Fitting a nanobody to an EfeO-type cupredoxin-like domain

A surface that mixes charged and nonpolar groups poses a chemical problem: a binder must cover the greasy parts while compensating any charge that it strips of water. The target here, a bacterial EfeO-type cupredoxin-like domain-containing protein, has such a surface, and the binder is a nanobody (VHH).

Target sequence: MKFLYAILLLTPLVGYATETEFTLVIKDHKFEPAELVVPAGEKVKLFVVNKDASPEEFESYTLNREKVVAGNSTIKIYIGPLKPGRYPFIGEFNQATAQGVIVAK

Starting nanobody: QVQLQESGGGLVQPGGSLRLSCAASGFTISYYWHYWVRQAPGEGREWVSVIDPVTGIAYYADSVKGRFTIARDNVKNTLYLLMDSLKSDDTAVYYCAAYLIYDESDERTKHWGQGTQVTVSS

The two are predicted to dock like this:
Amino acid sequence: MKFLYAILLLTPLVGYATETEFTLVIKDHKFEPAELVVPAGEKVKLFVVNKDASPEEFESYTLNREKVVAGNSTIKIYIGPLKPGRYPFIGEFNQATAQGVIVAK
Amino acid sequence: QVQLQESGGGLVQPGGSLRLSCAASGFTISYYWHYWVRQAPGEGREWVSVIDPVTGIAYYADSVKGRFTIARDNVKNTLYLLMDSLKSDDTAVYYCAAYLIYDESDERTKHWGQGTQVTVSS
Repeated sequence: MKFLYAILLLTPLVGYATETEFTLVIKDHKFEPAELVVPAGEKVKLFVVNKDASPEEFESYTLNREKVVAGNSTIKIYIGPLKPGRYPFIGEFNQATAQGVIVAK
Repeated sequence: QVQLQESGGGLVQPGGSLRLSCAASGFTISYYWHYWVRQAPGEGREWVSVIDPVTGIAYYADSVKGRFTIARDNVKNTLYLLMDSLKSDDTAVYYCAAYLIYDESDERTKHWGQGTQVTVSS
């Protein structure tokens, strides 16, 4: 009778069901969503999908990230692990409209 | 080592013209994203113009469209900004920048020049 549940199981799943891949879309010189919630304490893969024909630059001082995405293209940016907090970002080529924030919690 | 050196700034009257130059060394400008950015006193950076290195197509901020022209001279390895119909709102330090891509890096890879002052005095 001894079998363990091996526990089974319980172990690998606690807390690790969190999503670690996220998408930001650029369209009409704006980011969607403008507020993106990500898990704090995890390394996150962020896809930036530019649906505009003109290029854009994802830029965030607090994330220490600057990457250009060509028109009609997608790039991948790794961020974190982040402490809980708010991490603003902009599109450098369209700063008046392309703004957002990553919220780690 | 990568270096960008701007020149050509100065004092000009409204309606005047200037040509800014950005001499590049340590890399070949035709392979990388290049752009002009400006910063007025007390304001954040404002992107001005960029050339797509693959297509050669130029893009401009709305505030400068029709007045500014970005150009490359691949022989001199130099980026230019031709500025016409200057207005007092164009007063700023102008920087050129190059984005040298290494997609495996999580660090910032943009290189900046030292800037050149443009003053449009009314």

The target's site comprises Glu57, Glu59, Asn64, Arg65, Glu66, Lys67 and Val68 on strands, with Ala53, Ser54, Pro55, Ala70, Glu92 and Phe93 in loops. Numbering is sequential along each chain and follows no antibody scheme. Every structure here is computed, and every verdict on binding is a prediction drawn from a modeled interface, not a measurement. Each variant is made from the best design so far, called the incumbent, and compared with it.

1. The first variant has methionine in place of Arg108, in the binder's CDR3 loop. The starting design has no reliable placement on the target, so the arginine's contacts are unknown. The mutation is predicted to be tolerated, without benefit, and the start remains the incumbent. Met108 rests against target Asn64 and Glu66, which evidently is not enough to help.

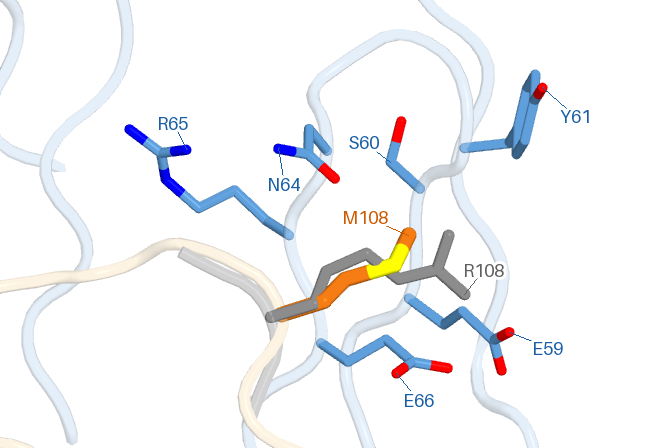
Methionine in place of Arg108, with the old side chain gray, the new one orange and target residues, including Asn64 and Glu66, blue. Each close-up shows one of several predicted models, with close polar atoms joined by dashes; the text counts only contacts that most of the models share.

2. Alanine goes in place of Ile57 in CDR2, and proline in place of Glu104 in CDR3. Neither old residue has contacts that can be assigned. The calculation is indifferent to the pair, and neither is kept. Pro104 lies against target Tyr78, while Ala57 finds no lasting partner.

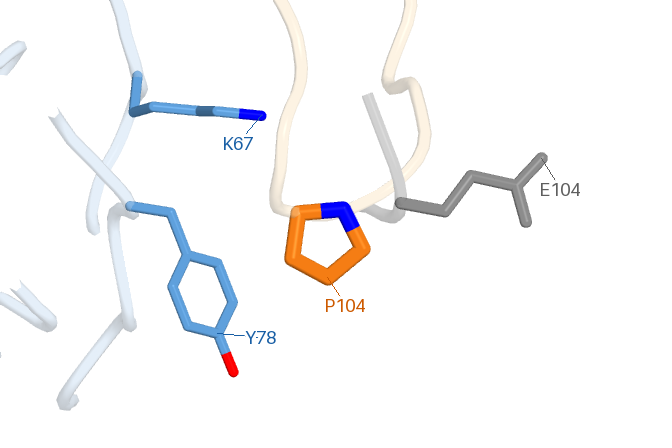
Proline in place of Glu104, with target Lys67 and Tyr78.

3. CDR3 receives lysine in place of Ile101 and arginine in place of Glu104, again with the old contacts unknown. This variant is more likely to bind, by the model, and becomes the incumbent. Its new contacts do not explain why: Arg104 touches nothing consistently, and Lys101 sits near the like charge of target Lys67. Added positive charge may suit a site rich in glutamate, but neither mutation can be credited separately.

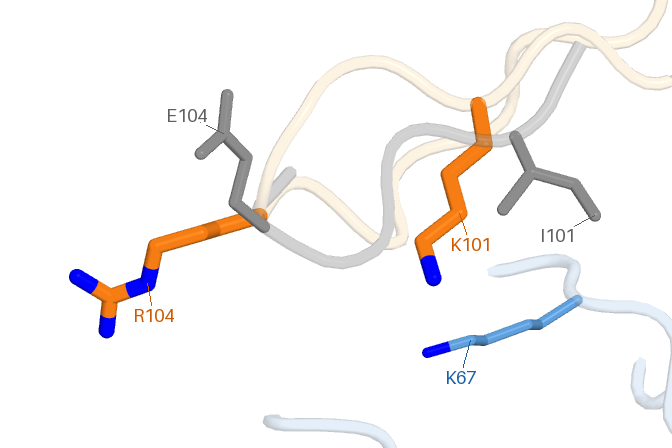
Lysine in place of Ile101 and arginine in place of Glu104, with target Lys67.

4. Glutamate returns in place of Arg104, which has no regular partner, and arginine goes in place of Thr109, a CDR3 residue whose backbone hydrogen-bonds to target Glu66. The pair is predicted to be neutral, so the incumbent stands. Glu104 is also unengaged, and Arg109 only grazes Glu66. An arginine at 104 thus seems dispensable, at least when another is present at 109.

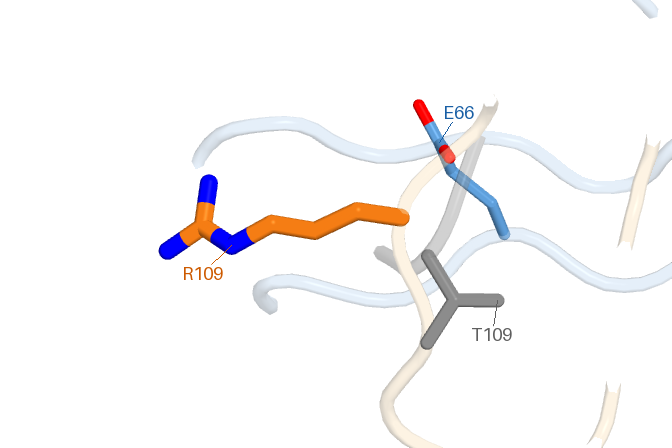
Arginine in place of Thr109, with target Glu66.

5. This variant has phenylalanine in place of Tyr99 and isoleucine in place of Lys110, both in CDR3. Tyr99 hydrogen-bonds to the backbone of target Glu66 and lies against Glu66, Lys67 and Val68. Lys110 forms salt bridges with target Glu57, Glu59 and Glu66, and its backbone also bonds to Glu66. The calculation strongly disfavors the variant, which is discarded. No reliable placement remains. Losing the tyrosine hydroxyl, the lysine charge or both probably leaves polar target groups without partners.

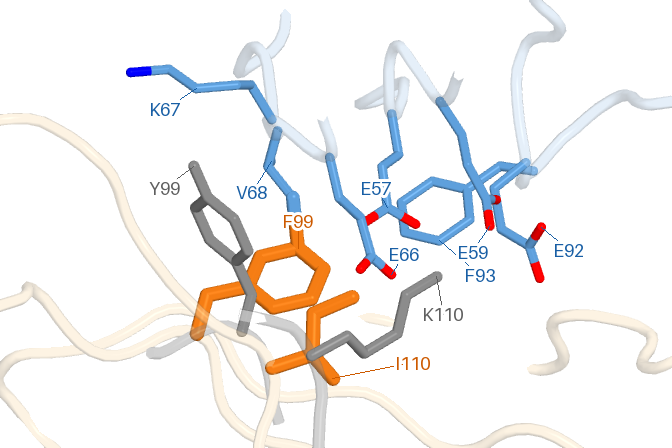
Isoleucine in place of Lys110 and phenylalanine in place of Tyr99, with target residues including Glu57, Glu59, Glu66 and Val68.

6. Arginine in place of Thr109 now appears alone, at the position whose backbone bonds to target Glu66. By the model, binding is about as likely as before, and the incumbent keeps its threonine. The arginine merely brushes Glu66, so the backbone bond seems either to be worth little or to be offset by the added charge.

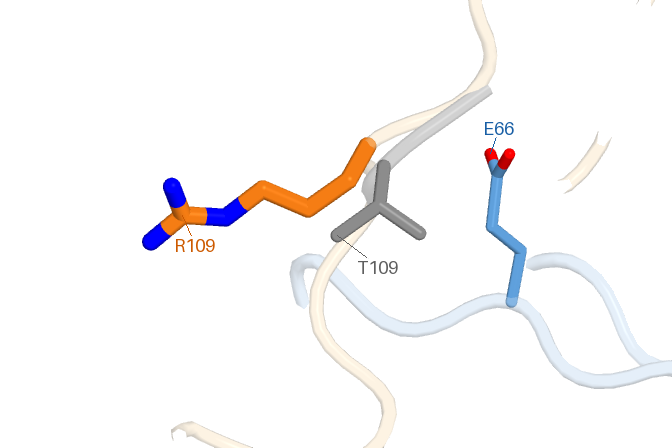
Arginine in place of Thr109, beside target Glu66.

7. Glycine goes in place of Tyr59 in CDR2, and serine in place of Arg108. Tyr59 covers target Ser54 and Pro55, while Arg108 makes salt bridges with target Glu59 and Glu66 and lies along Tyr61, Asn64, Arg65 and Glu66. The mutations are predicted to be damaging and are dropped. The model cannot place this variant with confidence. Small side chains presumably give up both ring packing and charge pairing, though the share of each is unknown.

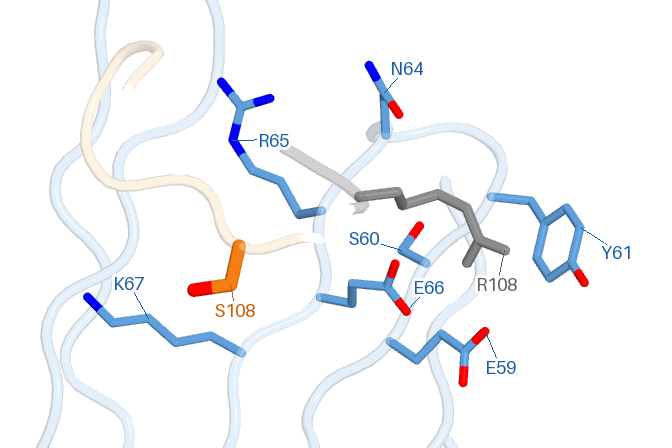
Serine in place of Arg108, overlaid on the incumbent's pose, with target residues including Glu59, Tyr61 and Glu66.

8. Glycine in place of Ala58, a CDR2 residue with no lasting target contact, accompanies arginine in place of Thr109, whose backbone bonds to target Glu66. The calculation strongly favors this variant, and both mutations pass into a new incumbent. Gly58 has no steady partner, and Arg109 just reaches target Asn64 and Glu66. Elsewhere, binder Tyr35 gains packing against target Glu57, and binder Trp47 against target Glu92. Binder Asp106 gives up a backbone hydrogen bond to target Glu66, a salt bridge to Lys67 and packing against Ile77. Since Arg109 alone is neutral in variant 6, the glycine makes the difference, possibly in concert with it. Its flexible backbone may let the neighboring surface settle more closely.

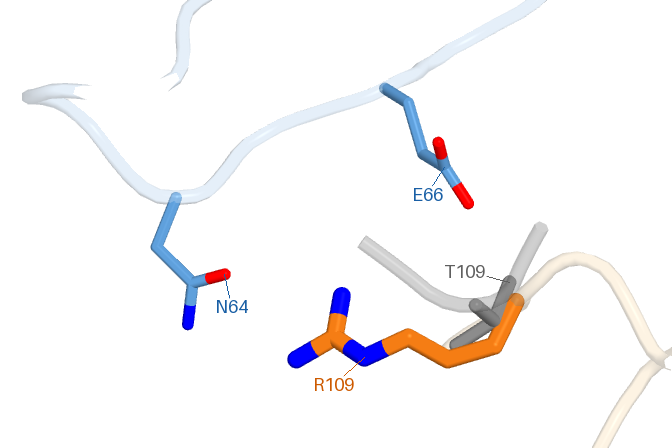
Arginine in place of Thr109, with target Asn64 and Glu66.

9. The next variant has isoleucine in place of Val50, which reaches from CDR2 to target Phe93, and serine in place of Arg109, which grazes target Asn64 and Glu66. It is less likely to bind, by the model, and is set aside. Ile50 still meets Phe93, and the Ser109 backbone bonds to Glu66. In the binder, Asp106 recovers its contacts while Tyr35 and Trp47 lose their recent packing. The larger isoleucine may hold that face away from the target, but the serine could also contribute.

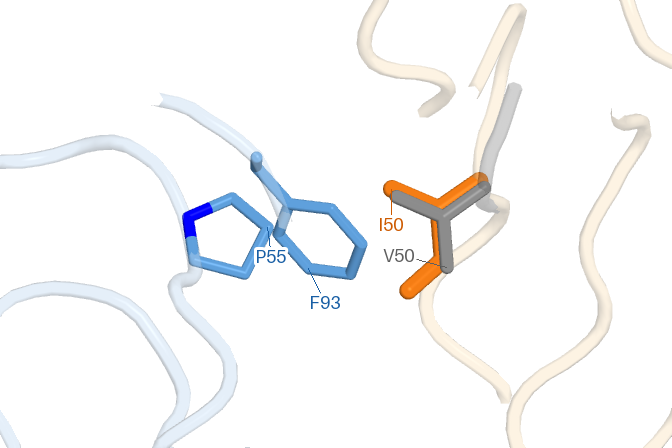
Isoleucine in place of Val50, with target Pro55 and Phe93.

10. Asparagine goes in place of Tyr59, which covers target Ser54 and Pro55, and aspartate in place of Tyr99, which bonds to the target's Glu66 backbone and touches Glu66 and Val68. The predicted damage is severe, and the incumbent stays. Asn59 retains only Pro55, and Asp99 brings a negative charge near target Glu57. Binder Tyr35 loses its packing there, while the binder's Asp106 contacts return. Charge repulsion and lost aromatic surface are both plausible causes.

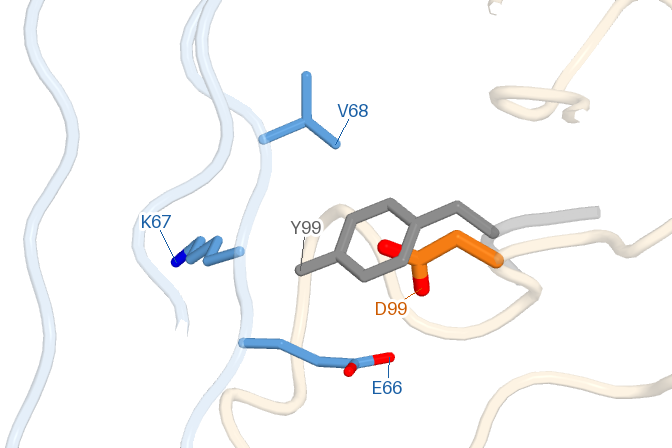
Aspartate in place of Tyr99, with target Glu66, Lys67 and Val68.

11. A single mutation puts asparagine in place of Arg109, which lightly touches target Asn64 and Glu66. It is predicted to be tolerated, and with no gain the arginine stays. The Asn109 backbone bonds to Glu66, binder Asp106 regains its contacts, and binder Tyr99 loses its packing against target Val68. Position 109 apparently needs no positive charge here, and the return of the Asp106 contacts does not in itself signal harm.

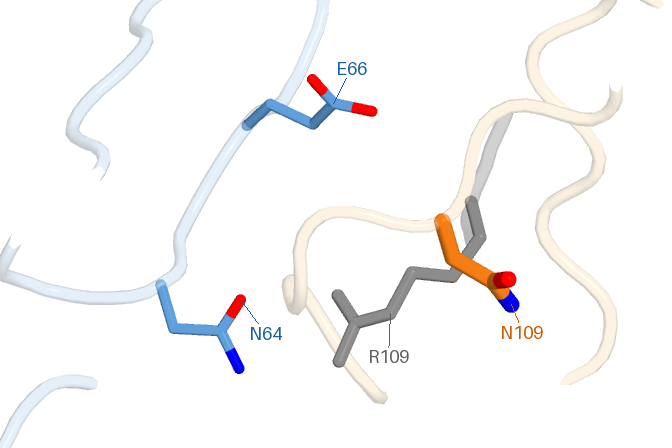
Asparagine in place of Arg109, with target Asn64 and Glu66.

12. Alanine in place of Ile57, which has no regular partner, is combined with serine in place of Arg109, which skims target Asn64 and Glu66. The calculation disfavors the pair, and neither is carried forward. Ala57 stays unengaged, the Ser109 backbone bonds to Glu66, and the binder's Asp106 contacts reappear. Much the same happens in the neutral variant 11, so the contacts do not explain the decline.

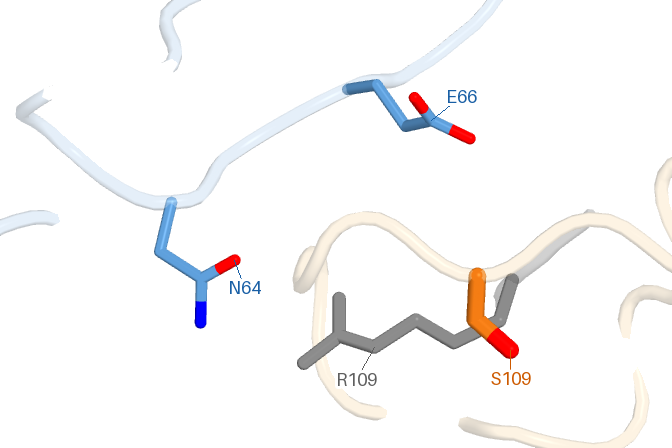
Serine in place of Arg109, with target Asn64 and Glu66.

13. This variant carries only tyrosine in place of Val50, the residue lying against target Phe93. By the model it is far less likely to bind, and valine is retained. The nanobody no longer has a dependable placement. The likely cause is crowding, since a space that fits valine may have no room for a phenolic ring.

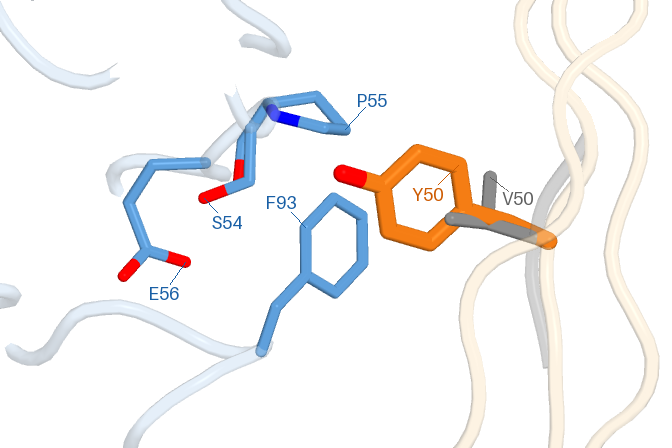
Tyrosine in place of Val50, overlaid on the incumbent's pose, with target Ser54, Pro55, Glu56 and Phe93.

14. Serine goes in place of Arg109, and alanine in place of Lys110. The arginine brushes target Asn64 and Glu66, while the lysine pairs with target Glu57 and Glu66 and bonds to the latter through its backbone. The combination is predicted to be highly damaging and is rejected. Both new residues make only glancing contact with Glu66. Binder Tyr35 leaves target Glu57 and Phe93 to hydrogen-bond with Glu66, and binder Asp106 rejoins target Glu66 and Lys67. As in variant 5, the glutamates lose their lysine partner, a likely cause that neither variant isolates.

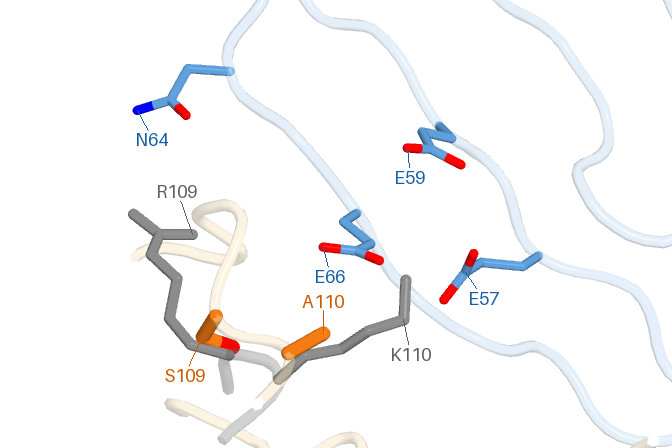
Alanine in place of Lys110 and serine in place of Arg109, with target Glu57, Glu59, Asn64 and Glu66.

15. CDR1 receives lysine in place of Trp33 and tryptophan in place of Tyr35. Trp33 spans target Pro55, Val68 and Ala70, while Tyr35 hydrogen-bonds to target Glu57 and rests against it and Phe93. Heavily disfavored by the calculation, the variant leaves the incumbent unchanged. It yields no trustworthy complex. Lysine is probably a poor match for a nonpolar patch, and tryptophan at 35 adds bulk while removing a hydroxyl.

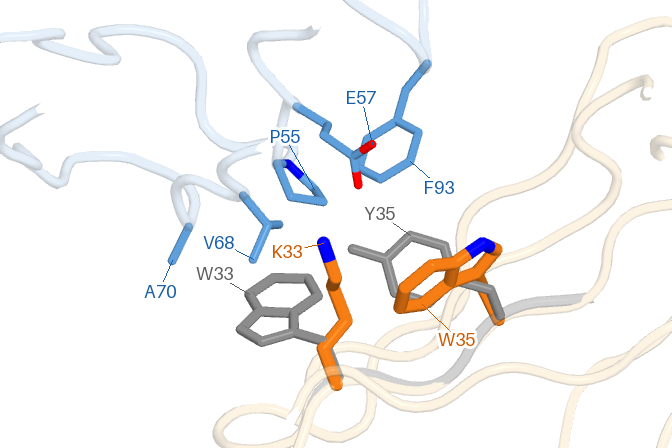
Lysine in place of Trp33 and tryptophan in place of Tyr35, with target Pro55, Glu57, Val68, Ala70 and Phe93.

16. Leucine goes in place of Trp33, over target Pro55, Val68 and Ala70, and asparagine in place of Val54, a CDR2 residue without a steady partner. The model makes binding less likely, so both are dropped. The nanobody shifts, with Leu33 keeping Pro55 and Val68 and Asn54 unengaged. Binder Tyr32 now meets target Val68 and bonds to the Ala70 backbone, and binder Val50 reaches target Pro55, but binder Tyr35 loses its hold on target Glu57. The milder penalty than in variant 15 suggests that leucine partly substitutes for tryptophan, although the accompanying mutations differ.

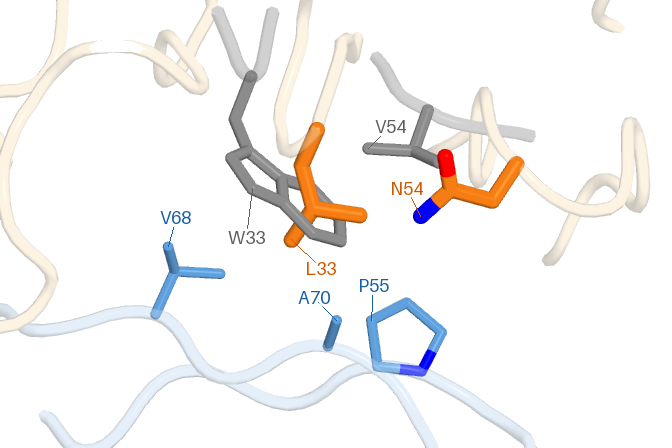
Leucine in place of Trp33 and asparagine in place of Val54, with target Pro55, Val68 and Ala70.

17. Methionine goes in place of Arg108, which in this incumbent only grazes target Glu66. The mutation is predicted to be advantageous, and the variant becomes the incumbent. Met108 has equally little contact, but neighboring Arg109 now lies against target Asn64 and hydrogen-bonds to its side chain and backbone. Removing an adjacent positive charge may free Arg109 to settle there. The same mutation is neutral in variant 1, so its value appears to depend on the surrounding sequence.

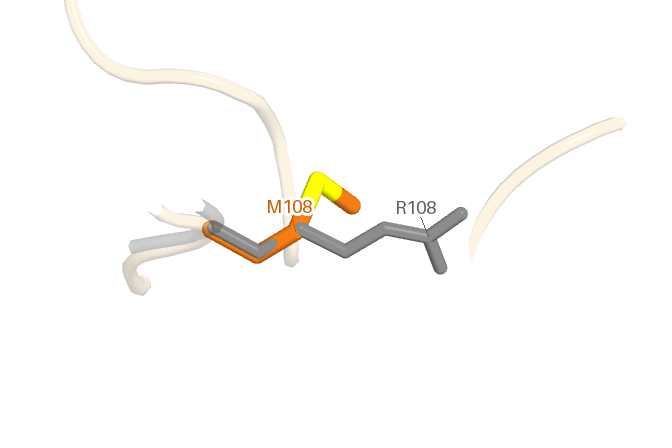
Methionine in place of Arg108, with no target residue near enough to be drawn.

The best design overall is variant 17, which the model places confidently and finds far more likely to bind than the start. It has glycine in place of Ala58, lysine in place of Ile101, arginine in place of Glu104, methionine in place of Arg108 and arginine in place of Thr109.

Final nanobody: QVQLQESGGGLVQPGGSLRLSCAASGFTISYYWHYWVRQAPGEGREWVSVIDPVTGIGYYADSVKGRFTIARDNVKNTLYLLMDSLKSDDTAVYYCAAYLKYDRSDEMRKHWGQGTQVTVSS

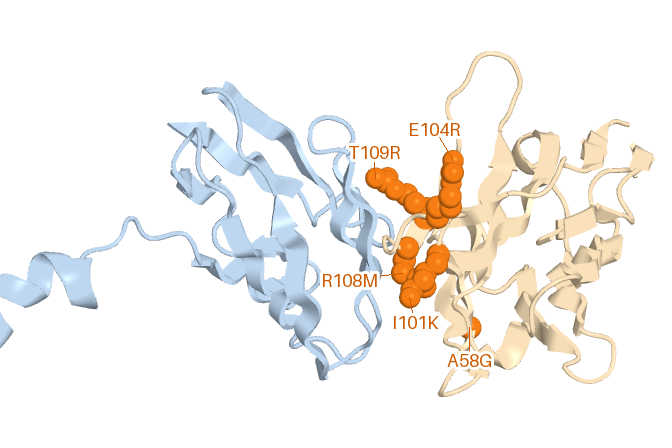
The whole final complex, with the target pale blue, the binder pale orange and the side chains that differ from the start as orange spheres.

On the target's strands, the predictions favor a binder that supplies a well-placed positive charge and hydrogen-bond donors. Binder Lys110 pairs with target Glu57, Glu59 and Glu66. Tyrosines suit binder positions 35 and 99, the first bonding to target Glu57 while touching Phe93, the second bonding to the Glu66 backbone while touching Val68. Binder position 109 is more permissive, but alongside Met108 an arginine there engages target Asn64, despite the like charge of nearby target Arg65.

Over the target's loops, the predictions favor nonpolar side chains of fitting size: binder Trp33 on target Pro55, Ala70 and adjoining Val68, binder Tyr59 on target Ser54 and Pro55, framework Trp47 on target Glu92 and Phe93, and a compact binder Val50 on target Phe93. They also favor glycine at binder position 58, although it has no steady contact of its own.

The clearest thing to avoid in the binder is a large ring at position 50. Paired mutations, whose individual effects are less certain, also argue against removing the charge at 110, placing an acid at 99, replacing the aromatics at 33, 35 and 59, or using serine at 109.